# Substitutions in an antibody Fv against a THIF-type fold protein

The starting design is an antibody Fv set against a THIF-type NAD/FAD binding fold domain-containing protein from a Euryarchaeota archaeon. All structures here are predicted, and the binding outcomes are computed from them rather than measured.

Target: MSQLDGYDVVVVAVDRPVARVLVHNNSERWIDLRCGGDGMIALDYQSDSNLVETMTPLDQAPASCQILGSIKAGNVQMGYALAAAHGAQWLVQNLRELSGLPFRPTPARMYSLTFGELEFPEVPELIAGGDE

Starting design: VH: DVQLQESGPSLVKPSQTLSLTCSVTGDLIRNYRSSWIRKFPGNRLEYMGFVKVSGYTAYNPSLKSRISITRDTSKNQYYLDLNSVTTEDTATYYCANRRGEYWGQGTLVTVSA VL: DIVLTQSPATLSVTPGNSVSLSCRASQSIYEFLHWYQQKSHESPRLLIKYASTLESGIPSRFSGSGSGTDFTLSINSVETEDFGMYFCQQSFALMRTFGGGTKLEIK

Structure prediction before any mutation:
């Protein structure tokens, strides 16, 4: 079993922006999992920092993964399960990489079970945590 | 035991490029962020930038068009290039690893005609 | 940029006495504040991480407190090896910044 030598591997699945930013800016290897309705968003430590910052506004209100009223209507949405599966795959592959074992990438993505893979928004190239 | 060592010229002429190397032992730089920090005369520290594990860089906006940080994971080295230097760039340059747990000894670089 | 303001700029103390050093942030940085010591002709040394967590190998006379915008480094019973510069540094923003430093000197 290979040693991780003070290495952080962090999975963020909470809906609080400050907790996300803490992990983004202070952990070496992380994934940030989000869900809503039938969809998921996964960002990780290999994502563009400008994209991550743009998608993590600090004033964002916490939100449920279920669409309002969907449970009462019997229309339960599975975005949370999709996010969980993506996160579990990412974790296994990253732990294999750290152990020197063969692994497959688990890329950052936006996905809807209805619409398939979605494109991330475009972001300015020059954002590095400071605005002018 | 993790050790970092800066190397490069101690004297650079104005308008030239300052190039430094950080050599790391006891850690793999591919596994941790790799940073450059400088200390000016008068004891002011400036975080210049770093390269993340992903290979993406973050630079201090005050340096953005002049700075480049790169790495060679096969040599376990990372590098600082600072273009178009002036006497205001005279400082002691440090490399640092991880969350600032390990620092090199520092190298004084003087920018003078 | 997040500005860190350290006070006082210079603090003169007799060994054996206790001191507190202040760091104030221009915006909330929660607990993402770290303290470094730098003695003459040495590299910076991490003392406190995340406002209050003592780095391994640092004497217990050092302690940190605070959150949000106001942070304090305390040294209980200053020893002669404690004289030097003290810097705070924030890691809340992607681009880290340092405070201007406090010089701790013998009275």
């Amino acid at each position: 079993m290979s040693q991780l030598d003070g290495y952080d591997v962090v999975v963020v699945a909470v809906d609080r922006p400050v907790a996300r930013v803490l992990v983004h800016n202070n952990s070496e290897r992380w994934i940030d999992l989000r869900c809503g309705g039938d969809g998921m968003i996964a960002l990780d430590y290999q994502s563009d920092s400008n994209l991550v910052e743009t998608m993590t506004p600090l004033d964002q209100a916490p939100a449920s993964c279920q669409i309002l009223g969907s449970i009462k209507a019997g229309n339960v949405q599975m975005g949370y399960a999709l996010a969980a599966a993506h996160g579990a795959q990412w974790l296994v592959q990253n732990l294999r990489e750290l152990s020197g074992l063969p692994f497959r990438p688990t890329p950052a993505r936006m996905y809807s079970l209805t619409f398939g893979e979605l494109e991330f928004p475009e972001v300015p190239e020059l954002i590095a945590g400071g605005d002018e | 035991d993790v050790q970092l060592q800066e190397s490069g010229p101690s004297l650079v002429k104005p308008s030239q490029t300052l190039s430094l190397t950080c050599s790391v032992t006891g850690d793999l730089i591919r596994n941790y962020r790799s940073s450059w920090i400088r200390k000016f005369p008068g004891n002011r520290l400036e975080y210049m930038g770093f390269v993340k594990v992903s290979g993406y860089t973050a630079y201090n906006p005050s340096l953005k068009s002049r700075i480049s940080i790169t790495r060679d994971t096969s040599k376990n080295q990372y590098y600082l290039d600072l273009n178009s230097v002036t006497t205001e760039d005279t400082a002691t340059y440090y490399c640092a690893n991880r969350r600032g747990e390990y620092w090199g000894q520092g190298t004084l670089v003087t920018v003078s005609a | 940029d997040i500005v860190l303001t350290q006070s006082p700029a210079t603090l003169s103390v007799t060994p054996g006495n206790s001191v507190s050093l202040s760091c104030r942030a221009s915006q909330s940085i929660y607990e993402f504040l770290h303290w470094y010591q730098q003695k003459s002709h040495e590299s910076p040394r991490l003392l406190i991480k995340y406002a209050s967590t003592l780095e391994s190998g640092i004497p217990s006379r050092f302690s940190g407190s605070g959150s949000g915008t106001d942070f304090t480094l305390s040294i209980n019973s200053v020893e002669t090896e404690d004289f030097g510069m003290y810097f705070c540094q924030q890691s809340f923003a992607l681009m880290r910044t340092f405070g201007g430093g406090t010089k701790l000197e013998i009275k």

H: and L: mark the binder's heavy and light chains, each numbered sequentially; unprefixed residues are the target's.

CDR-H1 rests against Tyr7 and forms a salt bridge from H:Arg33 to Glu28, while CDR-H2 lies along Tyr45 and Gln46. The light chain covers the helix bearing Val18 and Leu22 and hydrogen-bonds to Asn25 and Asn26. Each trial modifies the incumbent, the best design so far.

## Trial 1: H:S54D

Q: Does H:S54D retain, exceed or fall short of the starting design's predicted binding?

A: It falls short. In CDR-H2, H:Ser54 packs against Tyr45 and Gln46; aspartate keeps only Gln46, and H:Tyr56 shifts from Asp48 to Ser49. A charge may be poorly accommodated against this loop.

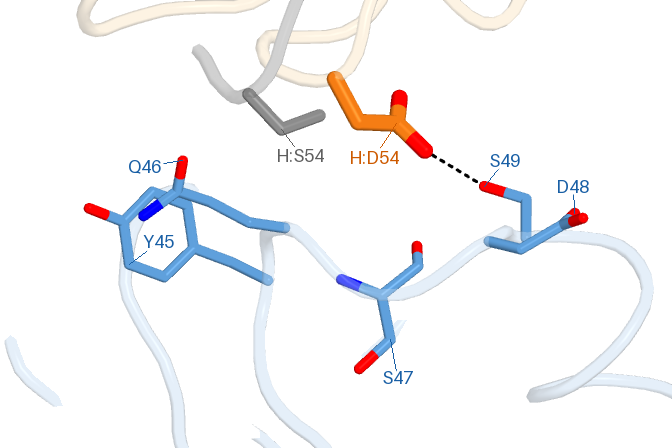
H:S54D beside target residues Tyr45 to Ser49, with the old side chain gray, the new one orange and the target blue. Each close-up shows one of several predicted models, with close polar atoms joined by dashes; a bond that most other predictions lack is treated as absent in the text.

## Trial 2: L:F32I

Q: Is L:F32I predicted to out-bind the incumbent?

A: Yes, and it is carried forward. The CDR-L1 phenylalanine touches Leu22 and Asn26. Isoleucine keeps only Leu22, which L:Tyr50 now also reaches. The smaller hydrophobic side chain may fit the helix more comfortably.

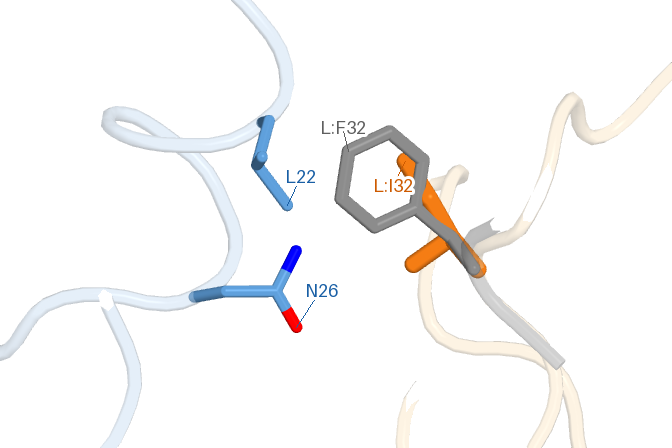
L:F32I with Leu22 and Asn26.

## Trial 3: H:Y32L

Q: Before H:Y32L goes on the order sheet, is it expected to hurt binding?

A: Yes, predicted binding suffers. The CDR-H1 tyrosine packs against Glu28, whereas leucine finds no stable partner. Neighbouring H:Arg33 loses its backbone hydrogen bond to Glu28, and gains elsewhere do not compensate. The ring may help seat this loop.

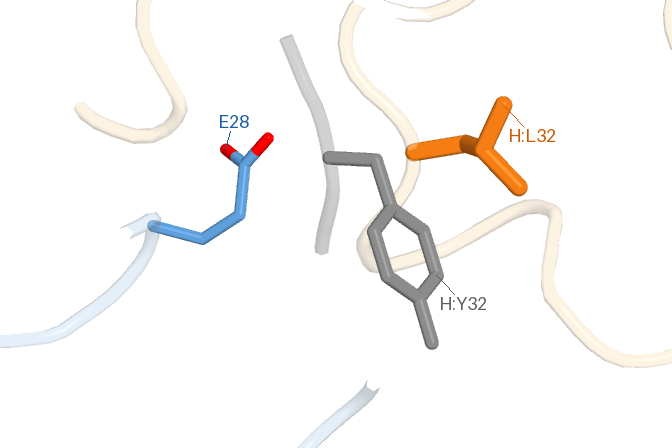
H:Y32L with Glu28.

## Trial 4: L:A93Y

Q: Can L:A93Y be regarded as beneficial for modelled binding?

A: Yes, and it joins the incumbent. In CDR-L3, alanine grazes Asn25 and tyrosine only brushes Asn25 and Leu58, which explains little. L:Tyr50 leaves Leu22, while H:Thr57 and H:Tyr59 gain backbone hydrogen bonds to Gly130 and Ala128 in the target's tail. The benefit may be indirect.

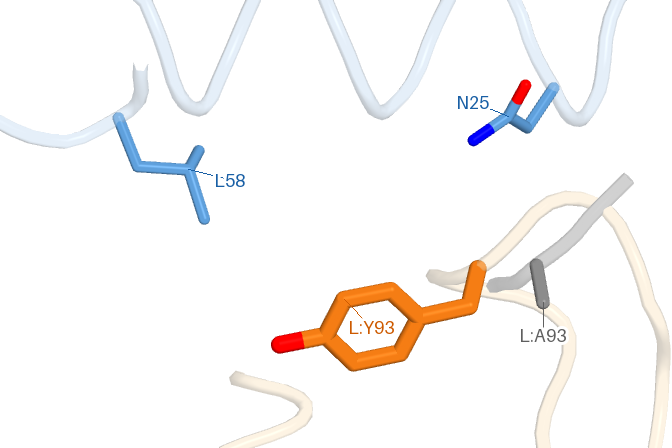
L:A93Y with Asn25 and Leu58.

## Trial 5: H:S54D

Q: Does H:S54D affect predicted binding in the incumbent carrying L:F32I/A93Y?

A: It seems to: binding weakens greatly. Aspartate again keeps Gln46 but gives up Tyr45. H:Tyr56 slides from Ser47 and Asp48 to Ser49, and the backbone bond between H:Thr57 and Gly130 disappears. The disturbance apparently spreads along CDR-H2.

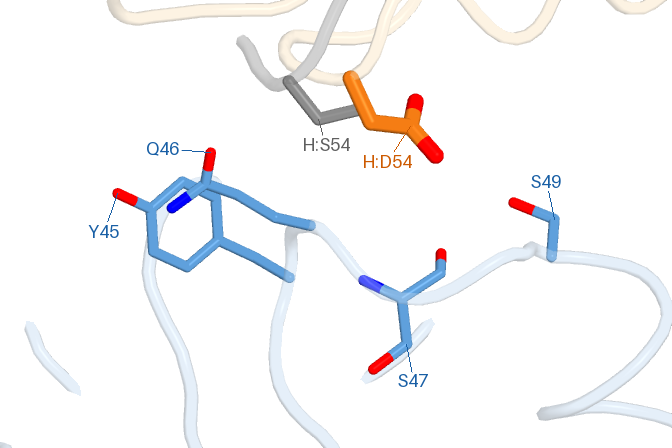
H:S54D with Tyr45, Gln46, Ser47 and Ser49.

## Trial 6: H:N31R/V53I/Y56G

Q: Does H:N31R/V53I/Y56G raise, lower or preserve predicted binding?

A: It raises it, and all three substitutions are kept. In CDR-H1, arginine packs against and hydrogen-bonds to Tyr7, as asparagine did. In CDR-H2, isoleucine adds Arg29 to valine's contacts with Glu28 and Tyr45. Glycine surrenders tyrosine's packing and its hydrogen bond to Asp131, merely skimming the tail. This trial cannot assign credit among the three.

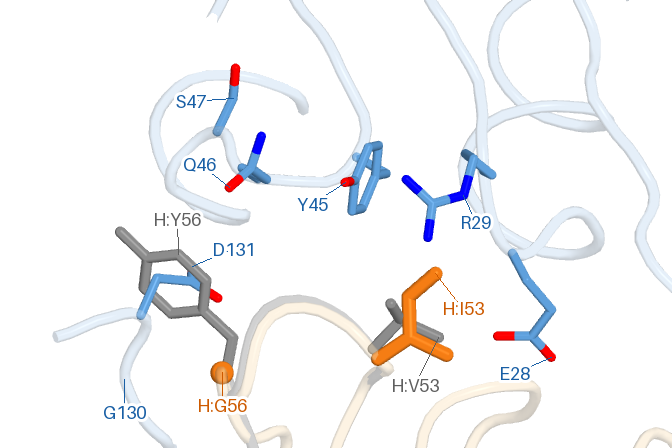
H:V53I/Y56G with Glu28, Arg29, Tyr45 to Ser47, Gly130 and Asp131.

## Trial 7: L:E31D

Q: How does the predicted binding of L:E31D compare with the incumbent's?

A: It is about the same, so the incumbent stays. Neither acid at this CDR-L1 position makes lasting contact with the target, so shortening it probably changes little.

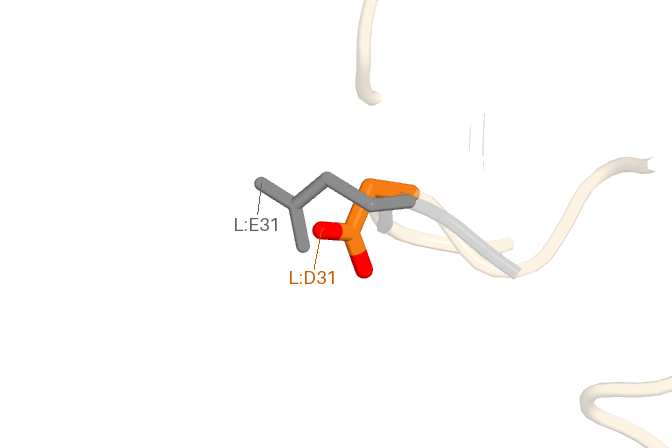
L:E31D, with no target residue near enough to draw.

## Trial 8: H:R31S

Q: Can H:R31S out-bind the incumbent in the model?

A: No, it ties. Serine trades arginine's hydrogen bond and packing at Tyr7 for glancing contact with Gly6, Tyr7 and Glu28. Arginine's hold on Tyr7 appears dispensable.

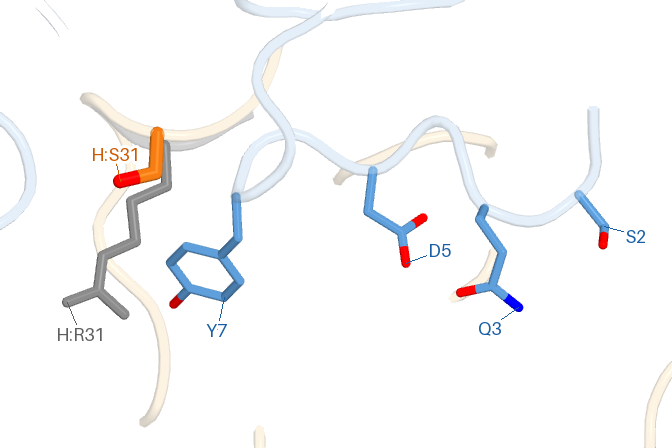
H:R31S with Ser2, Gln3, Asp5 and Tyr7.

## Trial 9: H:I53W

Q: Would ordering H:I53W mean giving up predicted binding?

A: Yes, a great deal. Tryptophan touches Glu28, Arg29 and Tyr45 just as isoleucine does. However, H:Tyr32 leaves Gly6, and H:Arg33 loses hydrogen bonds to the Ser27 backbone and Glu28. The bulky ring probably displaces neighbouring CDR-H1.

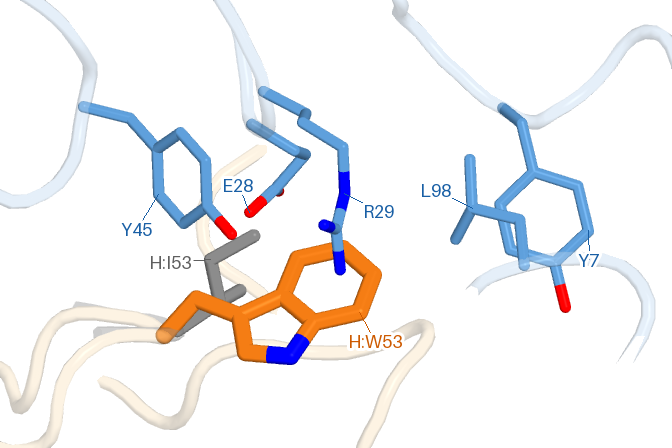
H:I53W with Tyr7, Glu28, Arg29, Tyr45 and Leu98.

## Trial 10: H:Y32E

Q: Does H:Y32E count as beneficial for predicted engagement of the target?

A: No, it is detrimental. Tyrosine packs against Gly6 and Glu28 and hydrogen-bonds to the Gly6 backbone. Glutamate loses Gly6 and sets a negative charge beside Glu28, whose salt bridge with H:Arg33 breaks. Repulsion likely compounds the loss of the ring.

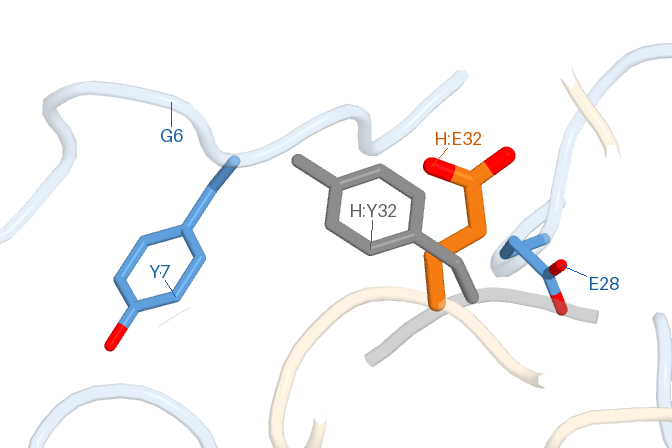
H:Y32E with Gly6, Tyr7 and Glu28.

## Trial 11: H:Y32V

Q: Does H:Y32V alter modelled binding?

A: It seems to: binding drops sharply. Valine holds neither Gly6 nor Glu28. H:Arg33 loses hydrogen bonds to Ser27 and Glu28, and H:Arg99 loses its bond to the Asn26 backbone. Like leucine, valine apparently cannot replace tyrosine's reach and support.

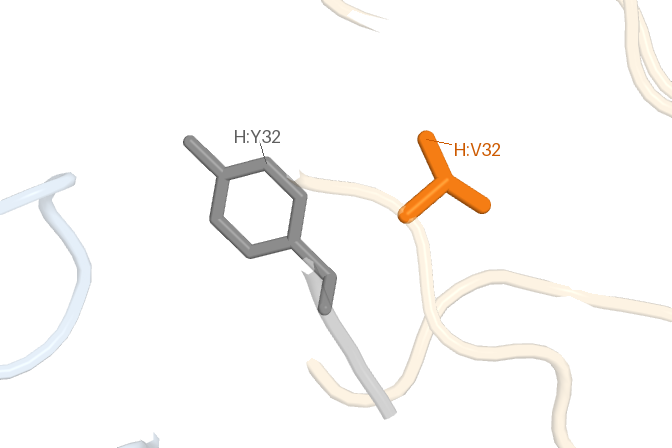
H:Y32V, with the old binder overlaid on the new pose and no target residue near enough to draw.

## Trial 12: H:R31Y

Q: Is H:R31Y expected to raise, lower or preserve binding?

A: It preserves it, and arginine stays. Tyrosine drops the hydrogen bond to Tyr7 but packs against Tyr7 and Leu98. As with serine, neither that bond nor a positive charge seems necessary.

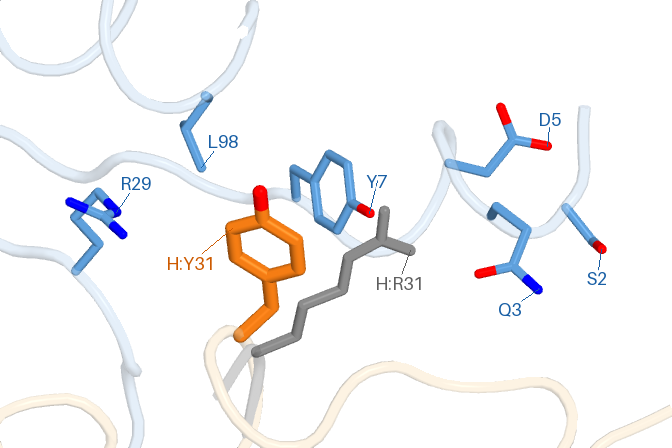
H:R31Y with Ser2, Gln3, Asp5, Tyr7, Arg29 and Leu98.

## Trial 13: H:I53V

Q: Does H:I53V retain, exceed or fall short of the incumbent's predicted binding?

A: It retains it, without being adopted. Valine keeps Glu28 and Tyr45 but misses Arg29, and H:Tyr32 no longer packs against Gly6. This reversion suggests that isoleucine's extra carbon is not what drives the gain in trial 6.

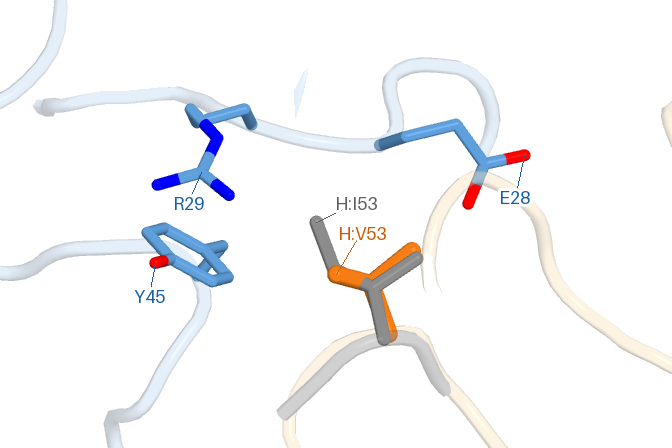
H:I53V with Glu28, Arg29 and Tyr45.

## Trial 14: H:G56L

Q: Might H:G56L out-bind the incumbent computationally?

A: No, they finish about level, and glycine stays. Leucine packs against Asp131, which glycine only grazes, with no evident benefit. Removing tyrosine may have helped in trial 6, but that substitution is never tested alone.

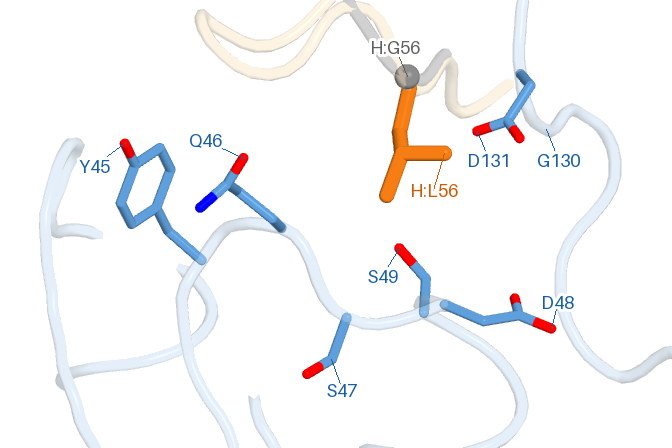
H:G56L with Tyr45 to Ser49, Gly130 and Asp131.

## Trial 15: H:R31K

Q: Before ordering H:R31K, should we expect it to harm binding?

A: No, it is predicted to be essentially neutral, and the incumbent stands. Lysine keeps arginine's charge, along with its hydrogen bond and packing at Tyr7, as befits a conservative exchange.

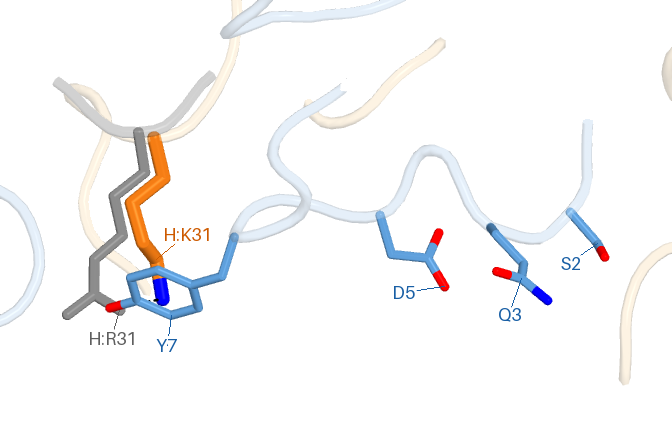
H:R31K with Ser2, Gln3, Asp5 and Tyr7.

## Trial 16: H:S54R

Q: Can H:S54R be considered beneficial for predicted binding?

A: No, it is detrimental. Arginine keeps serine's packing against Tyr45 and Gln46, hydrogen-bonds to both and forms a salt bridge with Glu97. It also brings positive charge close to Arg29, which may outweigh those gains. Both charges fare worse here than small, neutral serine.

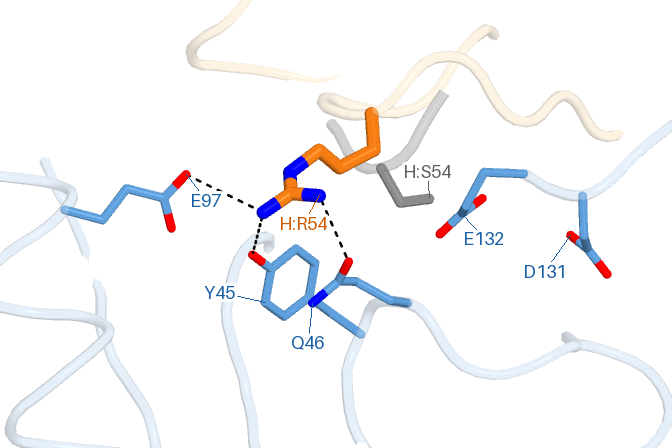
H:S54R with Tyr45, Gln46, Glu97, Asp131 and Glu132.

## The resulting design

The best design comes from trial 6 and carries H:N31R/V53I/Y56G with L:F32I/A93Y. It is predicted to bind far better than the start, with a confidently modelled interface.

Final design: VH: DVQLQESGPSLVKPSQTLSLTCSVTGDLIRRYRSSWIRKFPGNRLEYMGFVKISGGTAYNPSLKSRISITRDTSKNQYYLDLNSVTTEDTATYYCANRRGEYWGQGTLVTVSA VL: DIVLTQSPATLSVTPGNSVSLSCRASQSIYEILHWYQQKSHESPRLLIKYASTLESGIPSRFSGSGSGTDFTLSINSVETEDFGMYFCQQSFYLMRTFGGGTKLEIK

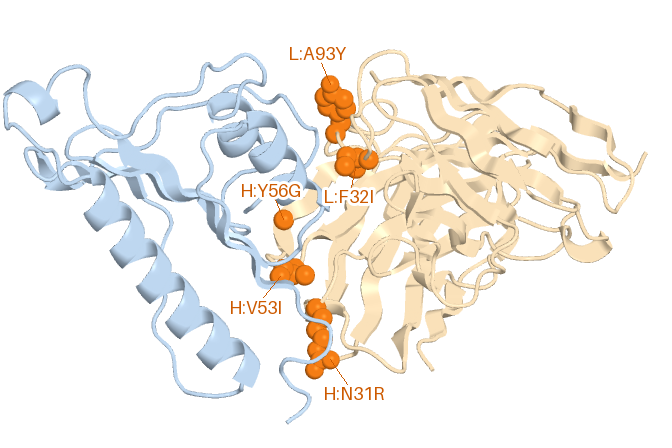
The whole final complex, with the target pale blue, the binder pale orange and side chains that differ from the start as orange spheres.

## What this target wants

The predictions favor an intact hydrogen-bond network from Asn25 to Glu28. H:Arg33 pairs with Glu28, supported by tyrosine at H:32, while H:Arg99, L:Ser91, L:Phe92 and L:Arg96 engage the two asparagines.

Against the helix, they favor hydrophobic packing, with isoleucine preferred over phenylalanine at L:32. Tyrosine beats alanine at L:93, perhaps indirectly. In CDR-H2, they favor valine or isoleucine at H:53 and small, neutral serine at H:54, with H:Thr57 and H:Tyr59 bonding to the tail's backbone. H:31 tolerates varied side chains, H:56 takes glycine or leucine, and L:31 takes either acid.

The predictions argue against aliphatic or acidic replacements for H:Tyr32, tryptophan's bulk at H:53 and either charge at H:54. Extra contacts count for little if they unsettle the network around Glu28 or bring like charges together.